# Editing a nanobody against a sensor histidine kinase

The target is a sensor histidine kinase from Micrococcales, possibly a single domain of it.

Target sequence: MSAQPSTPTLTEAPDLGALLVDAVTVVAAAACRRSLLFTVDLDDEPLDLALPSAAWHDLVVSVLARAVATLPPGTEVALSLTRRAGLLTLRLSDTGPGVAPAASDGGITREAVEALGGGLEVTAVAGVGNVVGLTWSGGARGRHLTAV

Starting nanobody: EVQLVESGGGVVQPGGSLRLSCAASGFLSDDDVLYWYRQAAGIERELIAAIMFSVITIYVDSVKGRFTISRDNSENTMYLQMNSLRAEDTGLYYCARSRDLNFSRAMYGGGIDSWGQGTLVTVSS

Backbone model:
């Protein structure tokens, strides 16, 4: 048997990778006008961790919109969404100057990530630039919302 | 209406390279999303790469770092540069176009309004 068939039926649980690309699509025209180059790397397998899909999508759109609004023209932005050992990681890196946009908004992105049960991590890499990680643990679908 | 014709497929050894082309007859807007899919024998087509606005490129993990999608608007042509080919890359490769930005459906082959005929890539020793 080759690679697993792609996703299950189309009716219920959208792949978070597809949601990431849909979020990039929201900012695509603006990114094009600013000459920003986006590369999006997706996991081959569906990323259907139990997260509030609409809230997650809106968070990602807000992060991307701030990047598009603040990064200089010609900046390259690399996005990846992976799951390893039950940890979902959205990784953003850019070739722009200064502090990553998600780290420089007075805590707005960190608060939104934490409201979804996740964490925000910023790593400076010598000679490369800033890397921002947004992380969520698997298996926690809806628990924060239903435990209220 | 646009017609898409793929070319550049062939037989190559593991570790080799191929460059696929997808020539369009008719008008392609910058807003059009162009895709590459591949289909191994007995399996549904799977999305492997996409390009939007010539500045947004999308790859699945299995081809990341080995394949590069690009678009030449002056020749109305999209390309897929395939390096470090592996046996599991064997299959029919299709280019596709969508006028709607609905990537969630495109992941499963939905929302595509034009398909090429496919070009065969065989990676064998």
């Amino acid at each position: 048997m080759s690679a697993q068939p792609s996703t299950p039926t189309l009716t219920e649980a959208p792949d978070l990778g597809a949601l990431l690309v849909d979020a990039v699509t929201v900012v695509a025209a603006a990114a094009c006008r600013r000459s920003l180059l986006f590369t999006v790397d997706l996991d081959d397998e569906p990323l259907d961790l139990a997260l509030p899909s609409a809230a997650w999508h809106d968070l990602v759109v807000s992060v991307l919109a701030r990047a598009v609004a603040t990064l200089p023209p010609g900046t390259e932005v690399a996005l990846s969404l992976t799951r390893r050992a039950g940890l979902l990681t959205l990784r953003l890196s850019d070739t722009g100057p200064g502090v990553a946009p998600a780290a420089s908004d007075g805590g707005i992105t960190r608060e939104a990530v934490e409201a979804l049960g996740g964490g925000l991590e910023v790593t400076a890499v010598a000679g490369v630039g800033n890397v921002v990680g947004l992380t969520w643990s698997g298996g926690a679908r809806g628990r924060h919302l239903t435990a209220v | 209406e646009v017609q898409l014709v793929e070319s550049g497929g062939g037989v190559v050894q593991p570790g080799g390279s191929l460059r696929l082309s997808c020539a369009a007859s008719g008008f392609l807007s910058d807003d059009d999303v162009l895709y590459w899919y591949r289909q191994a024998a007995g399996i549904e087509r799977e999305l492997i790469a996409a390009i939007m606005f010539s500045v947004i490129t999308i790859y699945v993990d299995s081809v990341k770092g080995r394949f590069t999608i690009s678009r030449d608007n002056s020749e109305n042509t999209m390309y897929l540069q395939m390096n470090s080919l592996r046996a599991e890359d064997t299959g029919l490769y299709y280019c596709a176009r969508s006028r709607d930005l609905n990537f969630s459906r495109a992941m499963y082959g939905g929302g595509i309004d034009s398909w090429g005929q496919g070009t065969l890539v065989t990676v064998s020793s």

The site combines a largely nonpolar helix face, from Gly17 to Cys32, with a strand running from Leu37 to Leu42 and nearby acidic loops. The nanobody's CDR2 pairs with that strand through backbone hydrogen bonds, while CDR2 and CDR3 side chains rest against the helix.

Residues are numbered sequentially along each chain, not by an antibody scheme. Each candidate edits the incumbent, the best binder so far. All structures and binding effects here are computed, not measured.

## V55M+I56F

In CDR2, Val55 touches target Cys32 and Leu37 and shares a backbone hydrogen bond with Phe38. Binder Ile56 lies against target Val24, Ala28 and Phe38. By the model, the candidate is far less likely to bind, so the starting design stays. No reliable pose emerges. Crowding between helix and strand is plausible, but neither edit can be singled out.

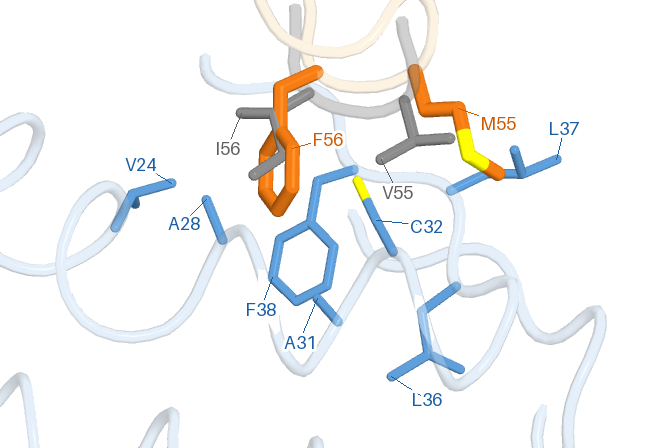
V55M+I56F near target Val24, Ala28, Cys32 and Phe38, with old side chains gray, new ones orange and target residues blue. Here and below, any dashes link polar atoms that lie close in one sampled model; the text goes by what most predictions agree on, which may be fewer bonds.

## I56V+T57M

Binder Ile56 contacts target Val24, Ala28 and Phe38, while its neighbor Thr57 hydrogen-bonds to target Phe38, Thr39 and Val40. The model rates this pair more likely to bind, and it becomes the incumbent. Val56 keeps the same partners with less bulk. Met57 preserves the backbone pairing but trades threonine's side-chain hydrogen bonds for contact with target Leu37. Either edit, or both, could account for the gain.

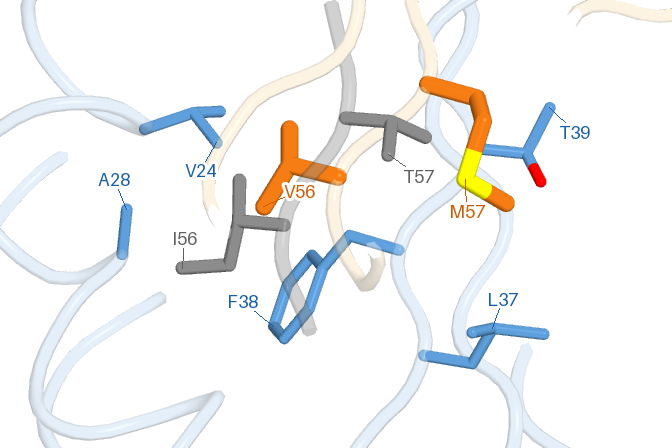
I56V+T57M beside target Val24, Ala28, Leu37, Phe38 and Thr39.

## M57R

Binder Met57 leans on target Leu37 and pairs with the backbone of Phe38 and Val40. Predicted binding is about unchanged, and methionine stays. Arginine makes the same contacts, which suggests that the backbone matters more here than side-chain charge.

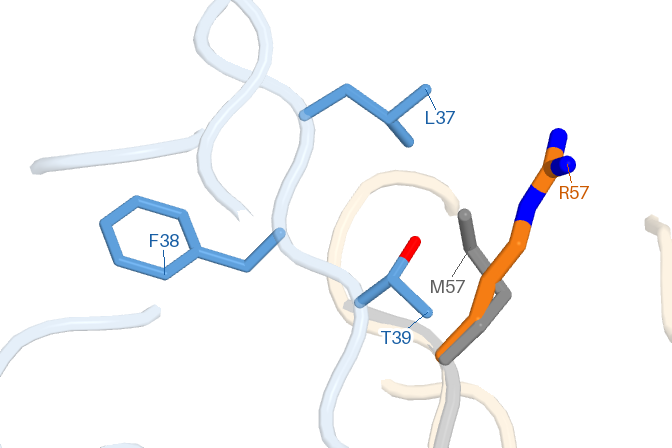
M57R beside target Leu37, Phe38 and Thr39.

## M107R

Met107, in CDR3, rests on target Ala18. This candidate is more likely to bind, according to the model, and the edit is carried forward. Arg107 forms a salt bridge with target Asp15, while binder Asp61 loses contact with target Asp43. A positive charge probably suits this acidic edge of the site.

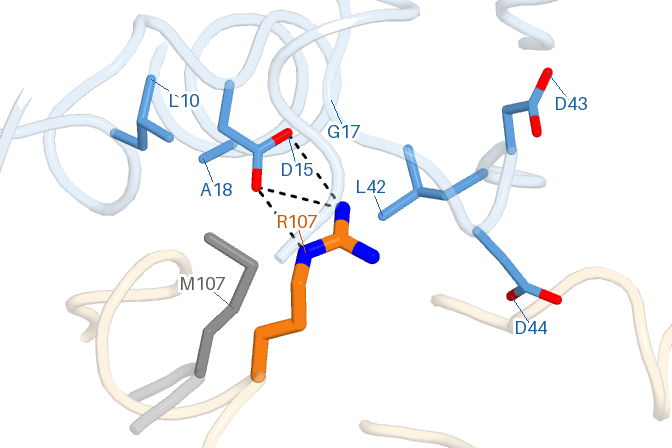
M107R among target Asp15, Ala18, Leu42 and Asp43.

## V56L+R107F

Binder Val56 touches target Val24, Ala28 and Phe38, and binder Arg107 pairs with target Asp15. Binding becomes far less likely in the model, so both edits are dropped. Phe107 meets target Leu42 but cannot form a salt bridge. Leu56 loses target Ala28, and binder Phe53 loses target Ala29. Both the missing charge and a poorer fit to the helix may contribute.

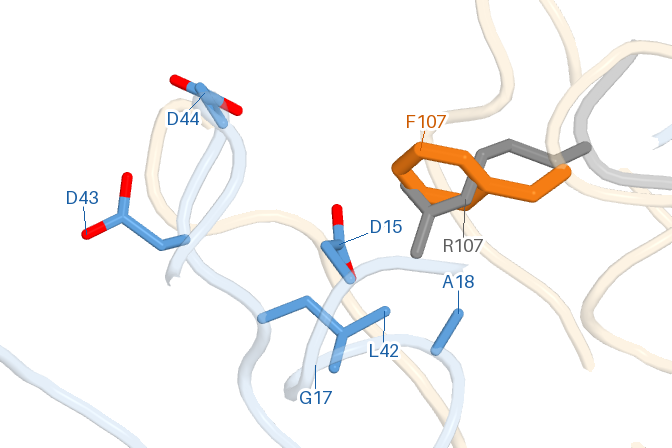
R107F near target Asp15, Ala18 and Leu42.

## M57R+R107I

Binder Met57 lies along the target strand by Leu37, while binder Arg107 holds the bridge to target Asp15. The model finds this candidate less likely to bind, and the incumbent stands. Arg57 keeps methionine's contacts, but Ile107 exchanges the bridge for contact with target Ala18, which binder Phe103 no longer touches. Since M57R alone is about neutral, position 107 is the likelier cause.

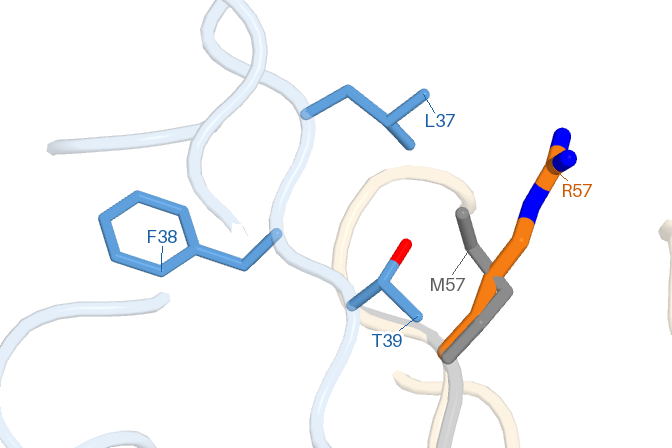
M57R alongside target Leu37, Phe38 and Thr39.

## R107S

A small polar residue replaces binder Arg107, the partner of target Asp15. The result is less likely to bind by the model, so arginine remains. Serine makes no lasting contact with the target, suggesting that polarity without reach or charge is not enough.

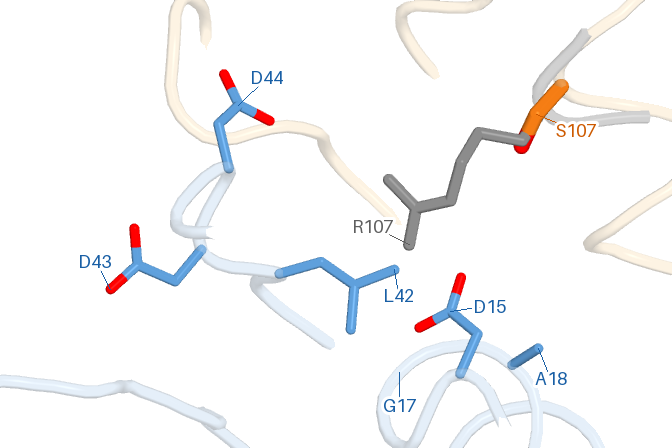
R107S near target Asp15, Ala18 and Asp43.

## Y59R

Tyr59, in CDR2, covers target Thr39 and pairs with the backbone of Val40 and Leu42. The modelled chance of binding hardly moves, and tyrosine is kept. Arg59 retains the pairing and adds a salt bridge to target Asp41, but gives up Thr39, while binder Leu101 loses target Thr25. These changes may cancel.

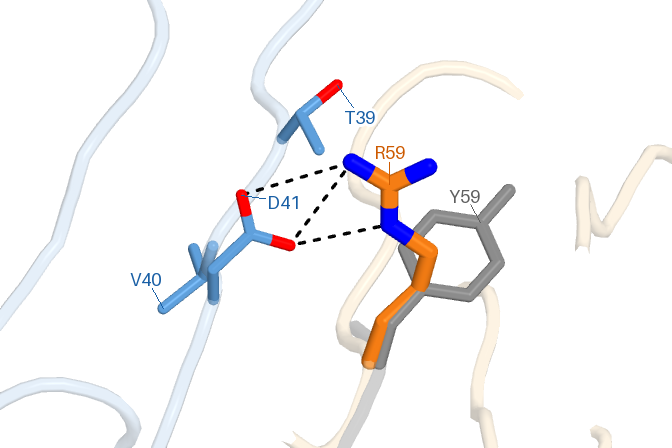
Y59R beside target Thr39, Val40 and Asp41.

## F103M

Phe103, in CDR3, sits against target Ala18, Val21 and Leu42. With methionine, the model judges binding more likely, making this the new incumbent. Met103 keeps those partners and its backbone hydrogen-bonds to target Asp22, while binder Arg107 gains contact with target Leu42. A flexible nonpolar chain may let the loop settle better than a rigid ring does.

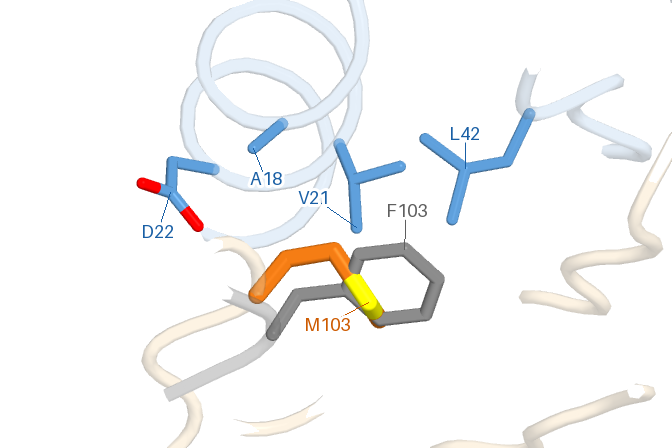
F103M against target Ala18, Val21, Asp22 and Leu42.

## R107I

Binder Arg107 now touches target Leu42 and Pro46, bridges to Asp15 and hydrogen-bonds to the Asp43 backbone. The candidate is far less likely to bind in the model and is discarded. Ile107 contacts target Ala18 and Val21 instead. Binder Leu101 also loses target Thr25, and binder Met103 its bond to target Asp22. Nonpolar contact apparently cannot replace arginine's polar network.

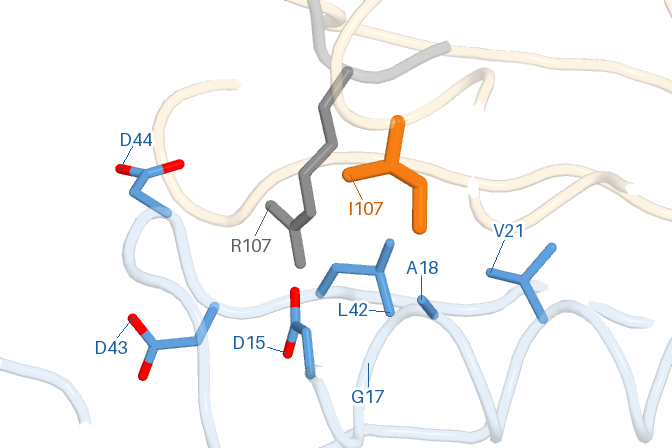
R107I among target Asp15, Ala18, Val21 and Asp43.

## F53R

The ring of CDR2's Phe53 spans target Ala28, Ala29 and Cys32. By the model, binding is about as likely as before, so phenylalanine stays. Arg53 keeps both alanines but not Cys32, perhaps using its long nonpolar stem in place of the ring. Among other shifts, binder Met103 loses its bond to target Asp22, hinting that this bond is dispensable.

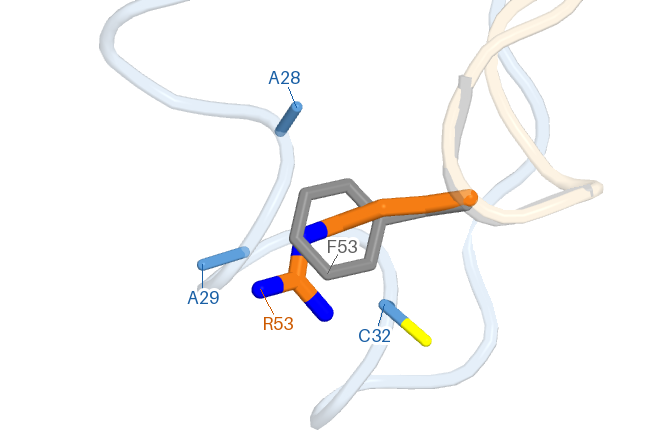
F53R over target Ala28, Ala29 and Cys32.

## M57Y

In this incumbent, Met57 contributes only backbone bonds, to target Phe38 and Val40. Tyrosine leaves predicted binding roughly level and is not adopted. It keeps those bonds and reaches target Leu37. Binder Val60 gains target Leu42, but binder Val55 and Ile58 lose target Leu37 and Val40, respectively. Packing seems merely to be redistributed.

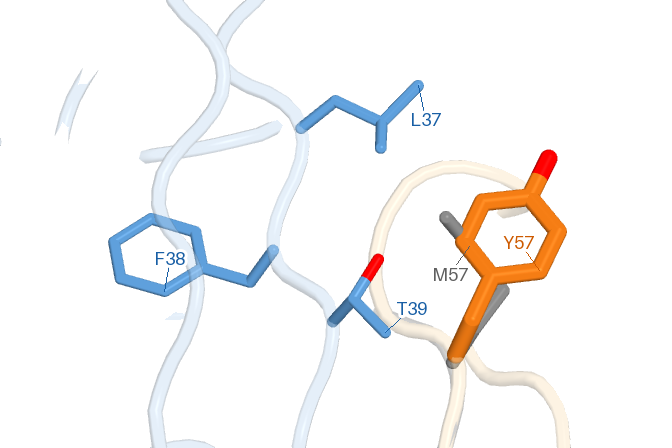
M57Y beside target Leu37, Phe38 and Thr39.

## V55W

Binder Val55 sits by target Cys32 and Leu37 and pairs with Phe38. The model makes tryptophan less likely to bind, and valine is retained. Trp55 keeps these contacts and adds a hydrogen bond to the target's Ala28 backbone, with further bonds appearing elsewhere. However, binder Phe53 loses target Ala29 and Cys32, and binder Val56 loses target Ala28. The large ring probably displaces its neighbors from the helix.

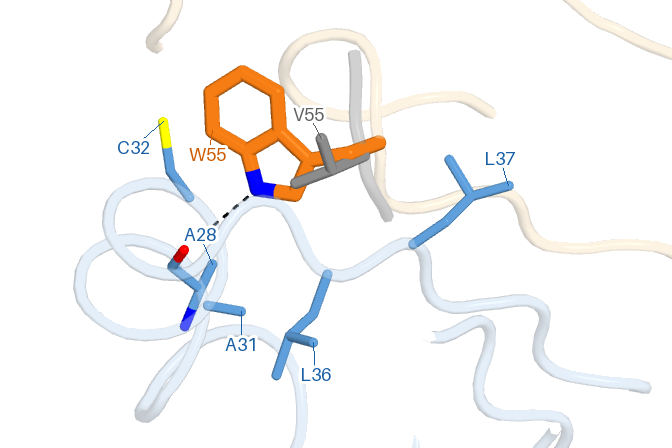
V55W near target Ala28, Cys32 and Leu37.

## S54Y

Ser54, in CDR2, only grazes target Leu37. The candidate is about equally likely to bind in the model, and the incumbent holds. Tyrosine also just brushes Leu37, so this position appears peripheral.

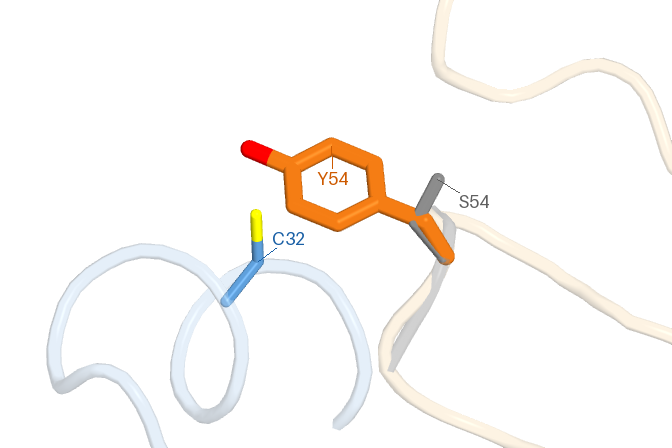
S54Y near target Cys32.

## M57W+I58M

Binder Met57 pairs with the target strand, and its neighbor Ile58 nestles against target Val21, Val40 and Leu42. Together the edits make binding far less likely by the model, and neither is kept. There is no dependable pose whose contacts could explain this. Because position 57 accepts arginine and tyrosine, suspicion falls on losing the branched Ile58, though tryptophan may also be responsible.

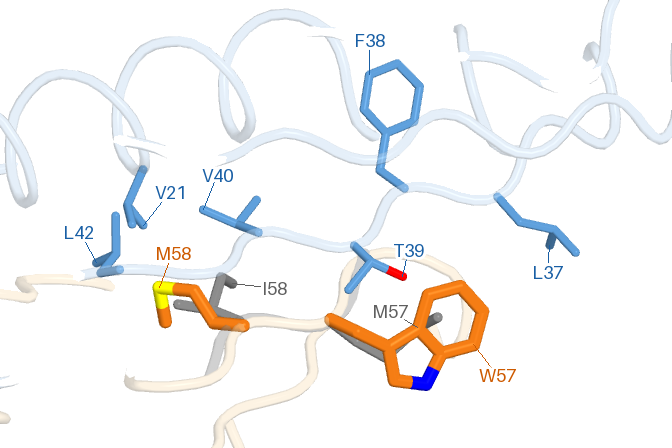
M57W+I58M by target Val21, Leu37, Val40 and Leu42.

## S104R

Ser104, in CDR3, has only faint contact with target Asp15 and Ala18. The model sees little difference in the likelihood of binding, so serine stays. Arg104 reaches target Thr11 and hydrogen-bonds to the Ala13 backbone. Binder Met57 regains target Leu37, while binder Met103 loses its bond to target Asp22. Contacts this far out may add little.

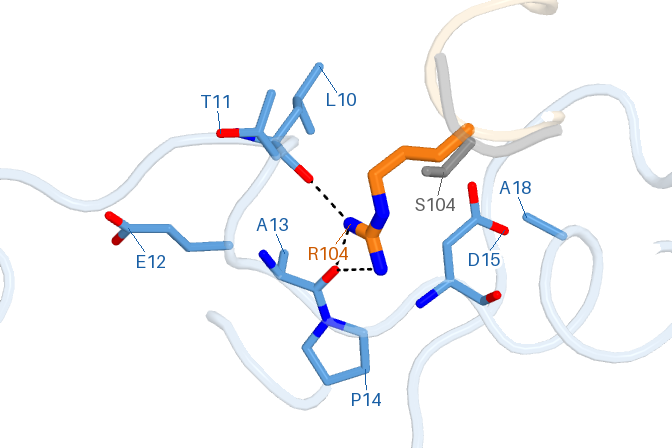
S104R near target Thr11, Ala13, Asp15 and Ala18.

## The resulting design

The best design carries I56V+T57M+F103M+M107R. By the model, it is far more likely to bind than the starting nanobody, and its interface is predicted with confidence.

Final nanobody: EVQLVESGGGVVQPGGSLRLSCAASGFLSDDDVLYWYRQAAGIERELIAAIMFSVVMIYVDSVKGRFTISRDNSENTMYLQMNSLRAEDTGLYYCARSRDLNMSRARYGGGIDSWGQGTLVTVSS

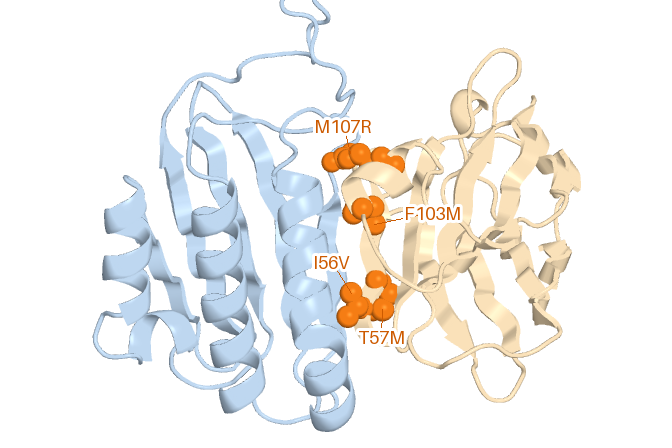
The final complex, with the target pale blue, the binder pale orange and the side chains changed from the start as orange spheres.

## What this target wants from a binder

The predictions favor a binder that pairs its backbone with the target strand through positions 55, 57, 59 and 61, supported by framework Ser62 and Lys64 at target Asp44 and Asp41. Compact, branched nonpolar side chains are favored at binder positions 55, 56 and 58, although the evidence for the last two comes from paired edits. In CDR3, the model prefers flexible methionine at 103, against target Ala18, Val21 and Leu42, and arginine at 107, reaching target Asp15 and the Asp43 backbone.

Binder positions 53, 54, 57, 59 and 104 accept the single edits tried, without predicted gain even when a new salt bridge or hydrogen bond appears. The predictions argue against replacing Arg107 with a nonpolar or short side chain and against a bulky residue at 55. More tentatively, they disfavor enlarging position 56 or giving up isoleucine at 58.